The target is a NUDIX domain-containing protein from Chloroflexota.

Target sequence: MPLLTTLHRADGINIHGKIIERTAVRAVIQRGQSLLMIFSAHVGDYKVPGGGVDAGETHEQALHREVSEECGAELSHIGEEIGSVVEYNHAKNDGFETFKMTSHYYRCEVTDGFGAQNLDGYERDLGFMPAWIEIDDAIRINKLALSTVNAPGWLRREIFVLEYLRNDGGTSLITHRQ

Starting binder: MKDKELDEIFEKYKKEFEELIKGLSEEKRKEYEEIFELRFEIPFKYLKKAANPEQIDRFFEISLEFIKKKIKEDE

Modelled complex:
């Protein structure tokens, strides 16, 4: 499984320091030039569905859980891992210098039709919504969100992956399904 | 019809946006028209398929505040 890139969320991170790690899984759900993504009106960005792998979960279990919770969708297929992105940040935990997040991106498919999301009232009020969006539109919108003074550090990861998918990933989807 | 109501909300915010940028230079107006595309037009295309009028109005209110803040930062 390829490492697609390594990103630093801040300057001066000691990757040889004492590291606390977290693993995340993220579902690339593509139909033509569109991805199923999560929009946040508060940030003004689109995210690939996904999140941290809980203790005792497999990657497949975490993917099913996250897509169901965030999109109200049921995965019909979990395909190949496209690759991973590593992000480093300063650790907030006592006794650790460096936080390392590894995000594994998987090609996935969903059933037709969507059930209800499992959002709380706060998330609904902020406009936290799934949407099928064209990759180019998502990239342009996320780059605008990144241009703000307080842009979230993870937004660079999402833009990188979207650009990777635009350049390479569309052709891979068709080959896998055959 | 829901689509007509959503379009009326969009036109309300478009009018507010146009008033907001009216006094800016031609170069700045074109810059903010691109931002309006990215914060209003493109998201509306995707969201109108699932969102209700209250959600769209709230999203557009947040988006207009985003533009007001960017204009202030340019000062």
């Amino acid at each position: 499984m390829p490492l697609l890139t390594t990103l630093h969320r801040a300057d001066g991170i000691n990757i040889h320091g004492k590291i606390i790690e977290r693993t995340a899984v993220r579902a690339v759900i593509q139909r033509g030039q569109s991805l199923l993504m999560i929009f946040s009106a508060h940030v003004g960005d689109y995210k690939v569905p996904g999140g941290g792998v809980d203790a005792g979960e497999t990657h497949e279990q975490a993917l099913h859980r996250e897509v169901s919770e965030e999109c109200g969708a049921e995965l019909s297929h979990i395909g190949e891992e496209i690759g991973s992105v590593v992000e480093y940040n300063h650790a907030k935990n006592d006794g650790f210098e460096t936080f390392k997040m590894t995000s594994h991106y998987y090609r996935c498919e969903v059933t037709d039709g969507f059930g209800a999301q499992n959002l709380d009232g706060y998330e609904r009020d902020l406009g936290f919504m799934p949407a099928w969006i064209e990759i180019d539109d998502a990239i342009r919108i996320n780059k605008l969100a990144l241009s703000t003074v307080n842009a979230p550090g993870w937004l660079r990861r999402e833009i990188f992956v979207l650009e990777y998918l635009r350049n390479d990933g569309g052709t891979s989807l068709i080959t896998h399904r055959q | 019809m829901k689509d007509k109501e959503l379009d009326e909300i969009f036109e309300k915010y478009k009018k507010e946006f146009e008033e907001l940028i009216k006094g800016l230079s031609e170069e700045k107006r074109k810059e903010y028209e691109e931002i309006f595309e990215l914060r209003f037009e493109i998201p509306f295309k995707y969201l109108k398929k699932a969102a209700n009028p209250e959600q769209i109005d709230r999203f557009f209110e947040i988006s207009l505040e985003f533009i007001k803040k960017k204009i202030k930062e340019d000062e």

All structures and outcomes here are computed predictions, and none has been confirmed by experiment.

What does p.Ala50Phe do at a binder loop position with no steady target contact? It comes out ahead in the prediction and becomes the current lead. The new ring rests on the target's Met129 and Pro130, probably covering a nonpolar patch that alanine is too short to reach.

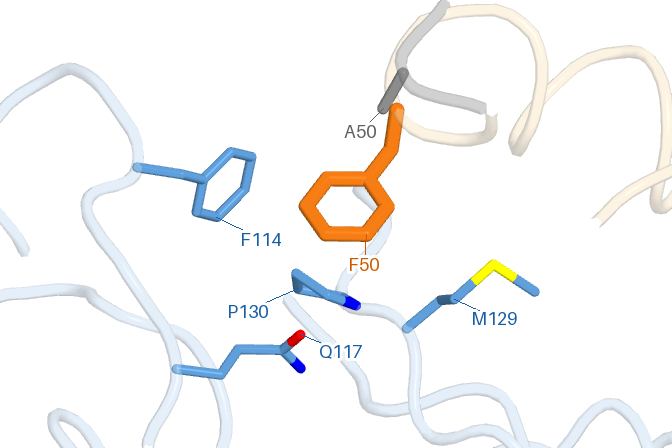
The p.Ala50Phe mutation near target Met129 and Pro130, with the old side chain gray, the new one orange and target residues blue. In every panel, a dashed line is a polar contact in that particular model; a bond that most other predictions lack is treated as absent in the text.

How does p.Glu37His + p.Leu38His + p.Lys45Met fare? In the binder's second helix, Glu37 and Lys45 form salt bridges with target Arg140 and Asp137, while Leu38 lies against Arg140 and Leu144. The variant comes out far behind, with no reliable predicted placement on the target. Removing charge pairs while making a nonpolar contact polar may be too much at once.

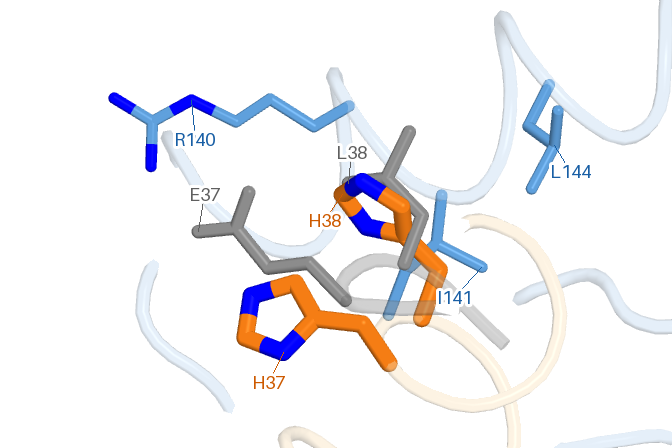
The p.Leu38His and p.Glu37His mutations beside target Arg140, Ile141 and Leu144.

What about p.Ile42Tyr + p.Leu47Val + p.Phe66Thr? Ile42, in the second helix, touches target Asp137 and Ile141; loop residue Leu47 meets target Phe39 and Met129; and Phe66, in the third helix, covers target Leu144 and Thr148. The prediction puts this set far behind. Tyr42 and Val47 keep their partners, but Thr66 loses hold. The binder's Pro43 contact, Lys45 salt bridge and Tyr46 hydrogen bond to the target's Glu134 backbone also go, perhaps because the bulky Tyr42 crowds its neighbors.

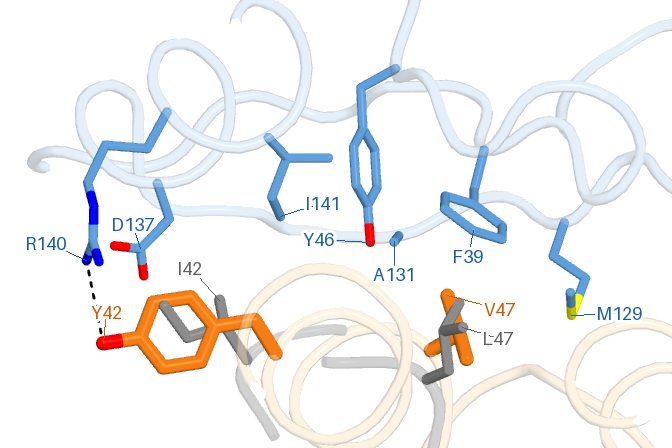
The p.Ile42Tyr and p.Leu47Val mutations with target Phe39, Met129, Asp137 and Ile141.

Where does p.Ile42Val + p.Phe50Gln + p.Glu75Lys land? Ile42 sits on target Asp137 and Ile141, Phe50 on Met129 and Pro130, and terminal Glu75 has no regular partner. It comes out behind. Val42 retains its contacts and Lys75 makes none, while Gln50 turns to target Phe114 and binder Phe66 slips off Leu144. Giving up the ring's nonpolar packing is a plausible cost.

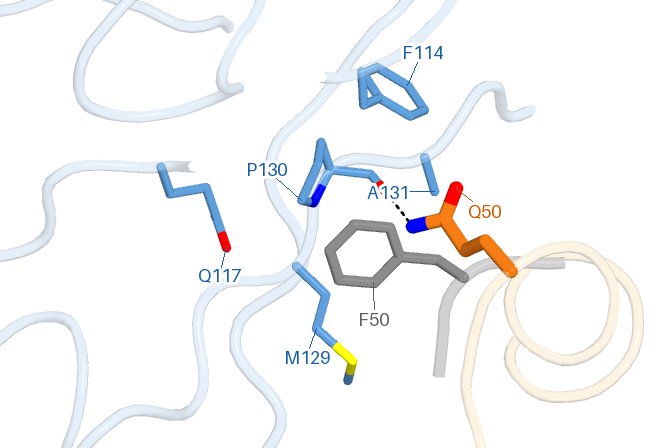
The p.Phe50Gln mutation among target Phe114, Met129 and Pro130.

What happens when p.Phe66Gln alone replaces the ring lying on target Leu144 and Thr148? The prediction comes out about level, and the current lead stays. Gln66 hydrogen-bonds to the target backbone at His42, and binder Arg39 gains backbone bonds at Ala41 and His42. These polar contacts seem to offset the lost packing.

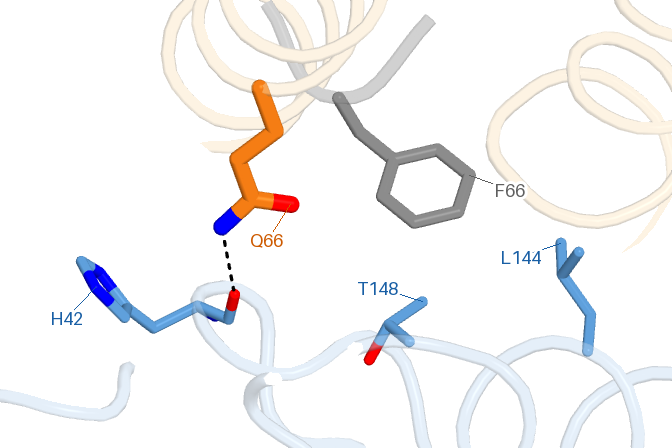
The p.Phe66Gln mutation with target His42, Leu144 and Thr148.

How does p.Gln55Glu affect a third-helix residue that leans on target Met129? It comes out behind in the prediction. Glu55 still touches Met129, so the contacts offer no explanation, though a negative charge may be unwelcome beside that nonpolar side chain.

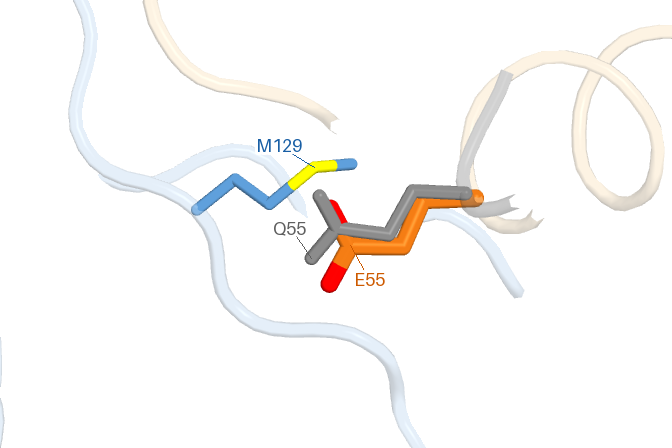
The p.Gln55Glu mutation next to target Met129.

What follows from p.Arg39Ile? In the current lead, this second-helix arginine lies along target Leu144 and hydrogen-bonds to the backbone of Val43. The mutation comes out far behind. The binder shifts on the target, Ile39 settles against target Phe39 and Ile141, and binder Phe66 leaves Leu144. Arginine's long stem and polar tip probably help set the binder's position in a way isoleucine cannot.

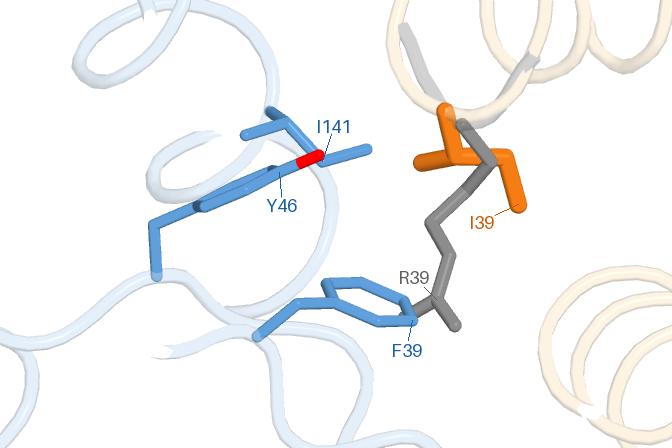
The p.Arg39Ile mutation with target Phe39, Tyr46 and Ile141, the old binder laid onto the new pose.

And p.Asp3Glu + p.Phe50Gln + p.Lys70Leu? Asp3 has no stable contact, Phe50 covers target Met129 and Pro130, and third-helix Lys70 grazes target Ser147. This combination falls far behind in the prediction. Neither Glu3 nor Leu70 engages the target, and Gln50 again moves to Phe114. Binder Arg39 and Ile62 gain contacts with target Ala41, but the Glu134 backbone bond and Phe66's contact with Leu144 disappear. The lost Phe50 ring is again a suspect, though not an isolated one.

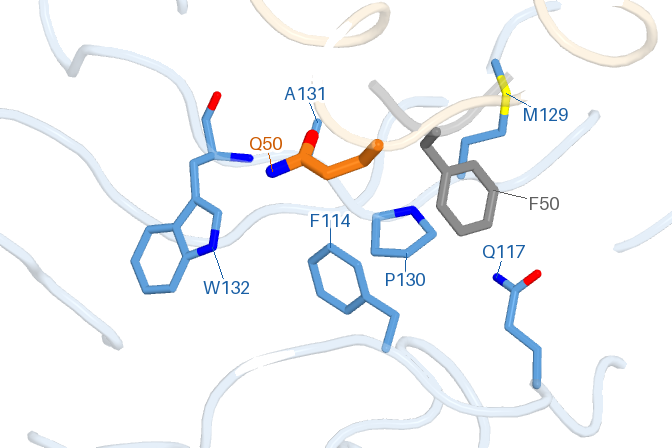
The p.Phe50Gln mutation with target Phe114, Met129, Pro130 and Trp132.

What does p.Glu34Gln + p.Ile35Thr + p.Leu38Ile do to the second helix? Glu34 brushes target Arg140, Ile35 touches Leu144, and Leu38 spans both. The result comes out far behind. Gln34 and Thr35 lose contact, Ile38 trades Arg140 for Ile141, and binder Tyr46 loses its Glu134 backbone bond. The helix probably fits less snugly around Leu144.

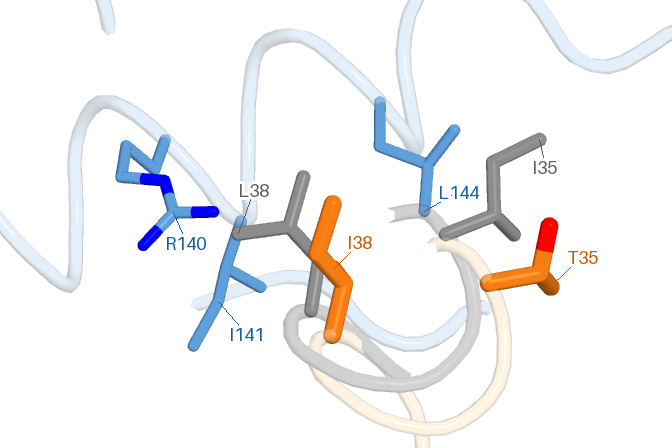
The p.Leu38Ile and p.Ile35Thr mutations beside target Arg140, Ile141 and Leu144.

How does the prediction treat p.Glu37Asp + p.Leu47Phe + p.Phe50Tyr? Glu37 pairs with target Arg140, Leu47 touches target Phe39 and Met129, and Phe50 sits on Met129 and Pro130. The trio comes out far behind. Asp37 and Phe47 keep their partners and binder Ile62 gains target Ala41, but Tyr50 moves to Phe114, as glutamine did. Its hydroxyl, or crowding from Phe47, may keep it off the Met129 and Pro130 patch.

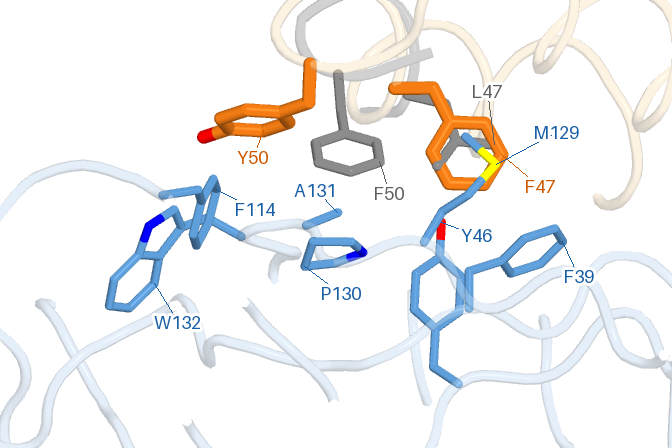
The p.Phe50Tyr and p.Leu47Phe mutations with target Phe39, Phe114, Met129 and Pro130.

What comes of p.Glu37Gln + p.Ile62Arg + p.Phe66Arg? Glu37 bridges to target Arg140, while in the third helix Ile62 meets target His42 and Phe66 covers Leu144 and Thr148. The design comes out behind. Gln37 only hydrogen-bonds to Arg140, the arginines bond to the target backbone at Ala41 and His42, and Arg66 also touches Val43. The new bonds apparently fail to repay the lost charge pair, packing and Glu134 backbone bond.

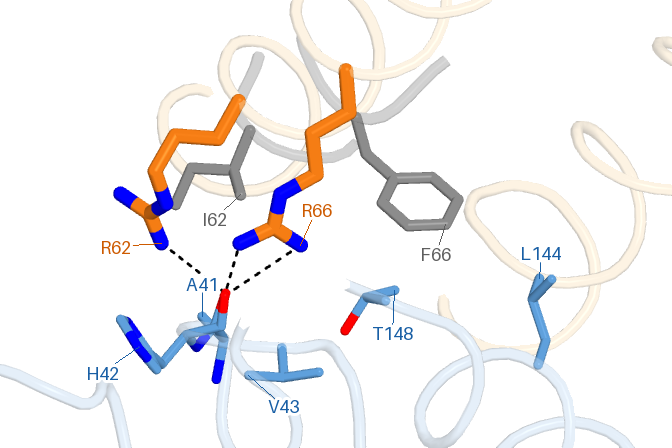
The p.Phe66Arg and p.Ile62Arg mutations with target Ala41, His42, Val43, Leu144 and Thr148.

Where does p.Ile42Leu + p.Lys48Pro + p.Phe59Met end up? Ile42 touches target Asp137 and Ile141, loop residue Lys48 has no lasting contact, and third-helix Phe59 lies on target Phe39 and Ala41. It comes out ahead in the prediction, and all three mutations enter the current lead. Leu42 and Met59 keep the same partners, Pro48 reaches Met129, and binder Ile62 gains Ala41. Proline may both extend the nonpolar contact and stiffen the loop, but no mutation can be credited alone. The gain comes despite losing Pro43's contact with Ile141, the Lys45 salt bridge and the Glu134 backbone bond.

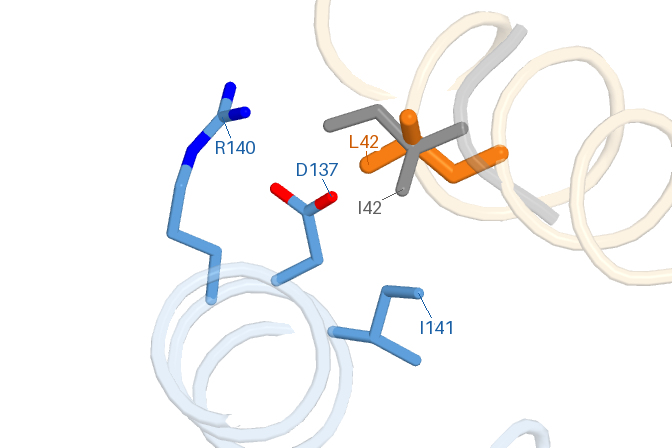
The p.Ile42Leu mutation with target Asp137, Arg140 and Ile141.

What about p.Glu37Asp + p.Leu42Ile + p.Arg58Leu? Glu37 pairs with target Arg140, Leu42 rests on Asp137 and Ile141, and third-helix Arg58 skims target His42 and Asp125. The prediction places it behind. Asp37 and Ile42 keep their partners, Leu58 only brushes Asp125, and binder Pro43 regains Ile141. These small differences do not account for the drop.

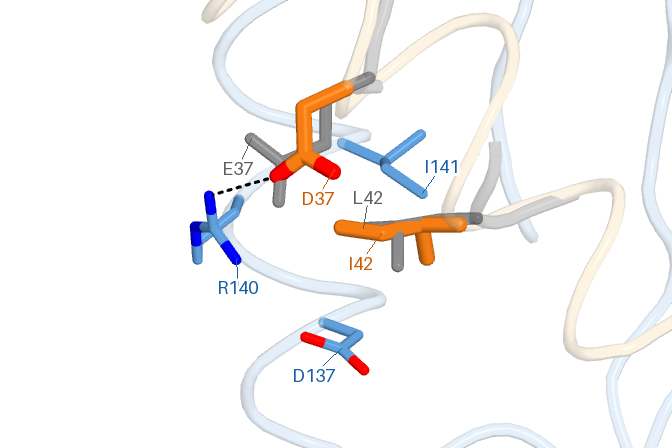
The p.Leu42Ile and p.Glu37Asp mutations beside target Asp137, Arg140 and Ile141.

How does p.Glu37Asp + p.Leu38Phe + p.Tyr46Glu turn out? Besides Glu37's salt bridge, it alters Leu38, which touches target Arg140, Ile141 and Leu144, and binder Tyr46, which lies across target Trp132, Ile133, Glu134 and Asp137 and hydrogen-bonds to Asp137. It comes out far behind, with no dependable predicted binding position. Glutamate likely sacrifices the ring's packing and puts negative charge near acidic target residues, while Phe38 may be too large.

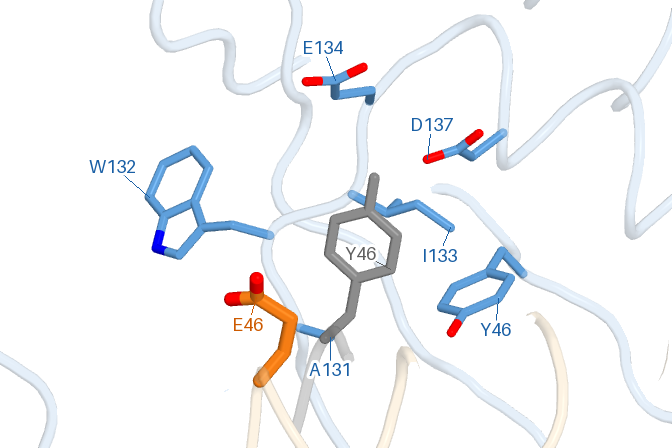
The p.Tyr46Glu mutation with target Trp132, Ile133, Glu134 and Asp137.

What is the effect of p.Ile35Val + p.Leu47Ala + p.Ile67Val? Ile35 touches target Leu144, while in the current lead neither Leu47 nor third-helix Ile67 holds a steady contact. These smaller side chains come out ahead in the prediction and are kept. Val35 just grazes Leu144, Ala47 and Val67 stay clear of the target, and binder Tyr46 and Gln55 lose touch with Glu134 and Met129, respectively. The contacts leave the gain unexplained.

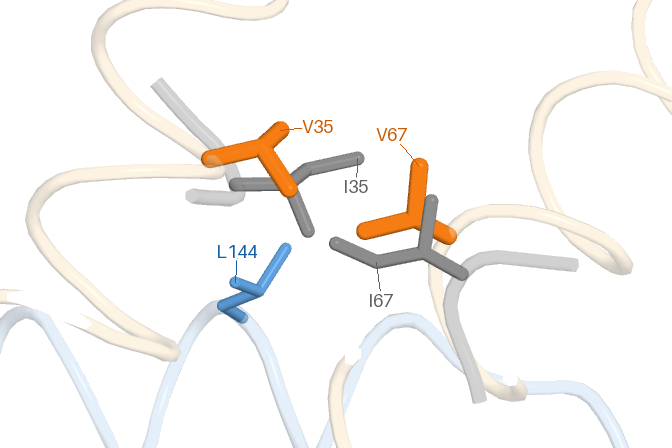
The p.Ile35Val and p.Ile67Val mutations with target Leu144.

The best design overall carries p.Ile35Val + p.Ile42Leu + p.Leu47Ala + p.Lys48Pro + p.Ala50Phe + p.Phe59Met + p.Ile67Val. It comes out far ahead of the starting binder, with a confidently predicted interface.

Final binder: MKDKELDEIFEKYKKEFEELIKGLSEEKRKEYEEVFELRFELPFKYAPKFANPEQIDRMFEISLEFVKKKIKEDE

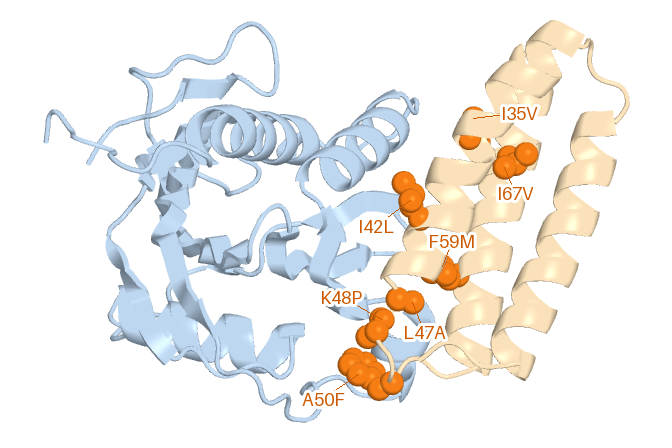
The whole final complex, with the target pale blue, the binder pale orange and side chains that differ from the start as orange spheres.

For this target, the predictions favor a mostly nonpolar binder face with polar contacts along it. In the second helix, Leu38 and Leu42 cover the target's Asp137 to Leu144 stretch, and acidic Glu34 and Glu37 pair with Arg140. Arg39 lies along Leu144, while the binder's Tyr46 offers a ring to Trp132 and Ile133 and a hydrogen bond to Asp137.

In the loop, nonpolar Pro48 and Phe50 meet target Met129 and Pro130, and position 47 can be small. In the third helix, Met59 and Ile62 cover the area around target Phe39, Ala41 and His42. Position 66 accepts either phenylalanine for packing or glutamine for a backbone hydrogen bond.

The predictions disfavor isoleucine at binder position 39 and glutamate at 55. Replacing Glu37, Leu38, Tyr46 or Phe50 also looks risky, although each of those replacements came with other mutations.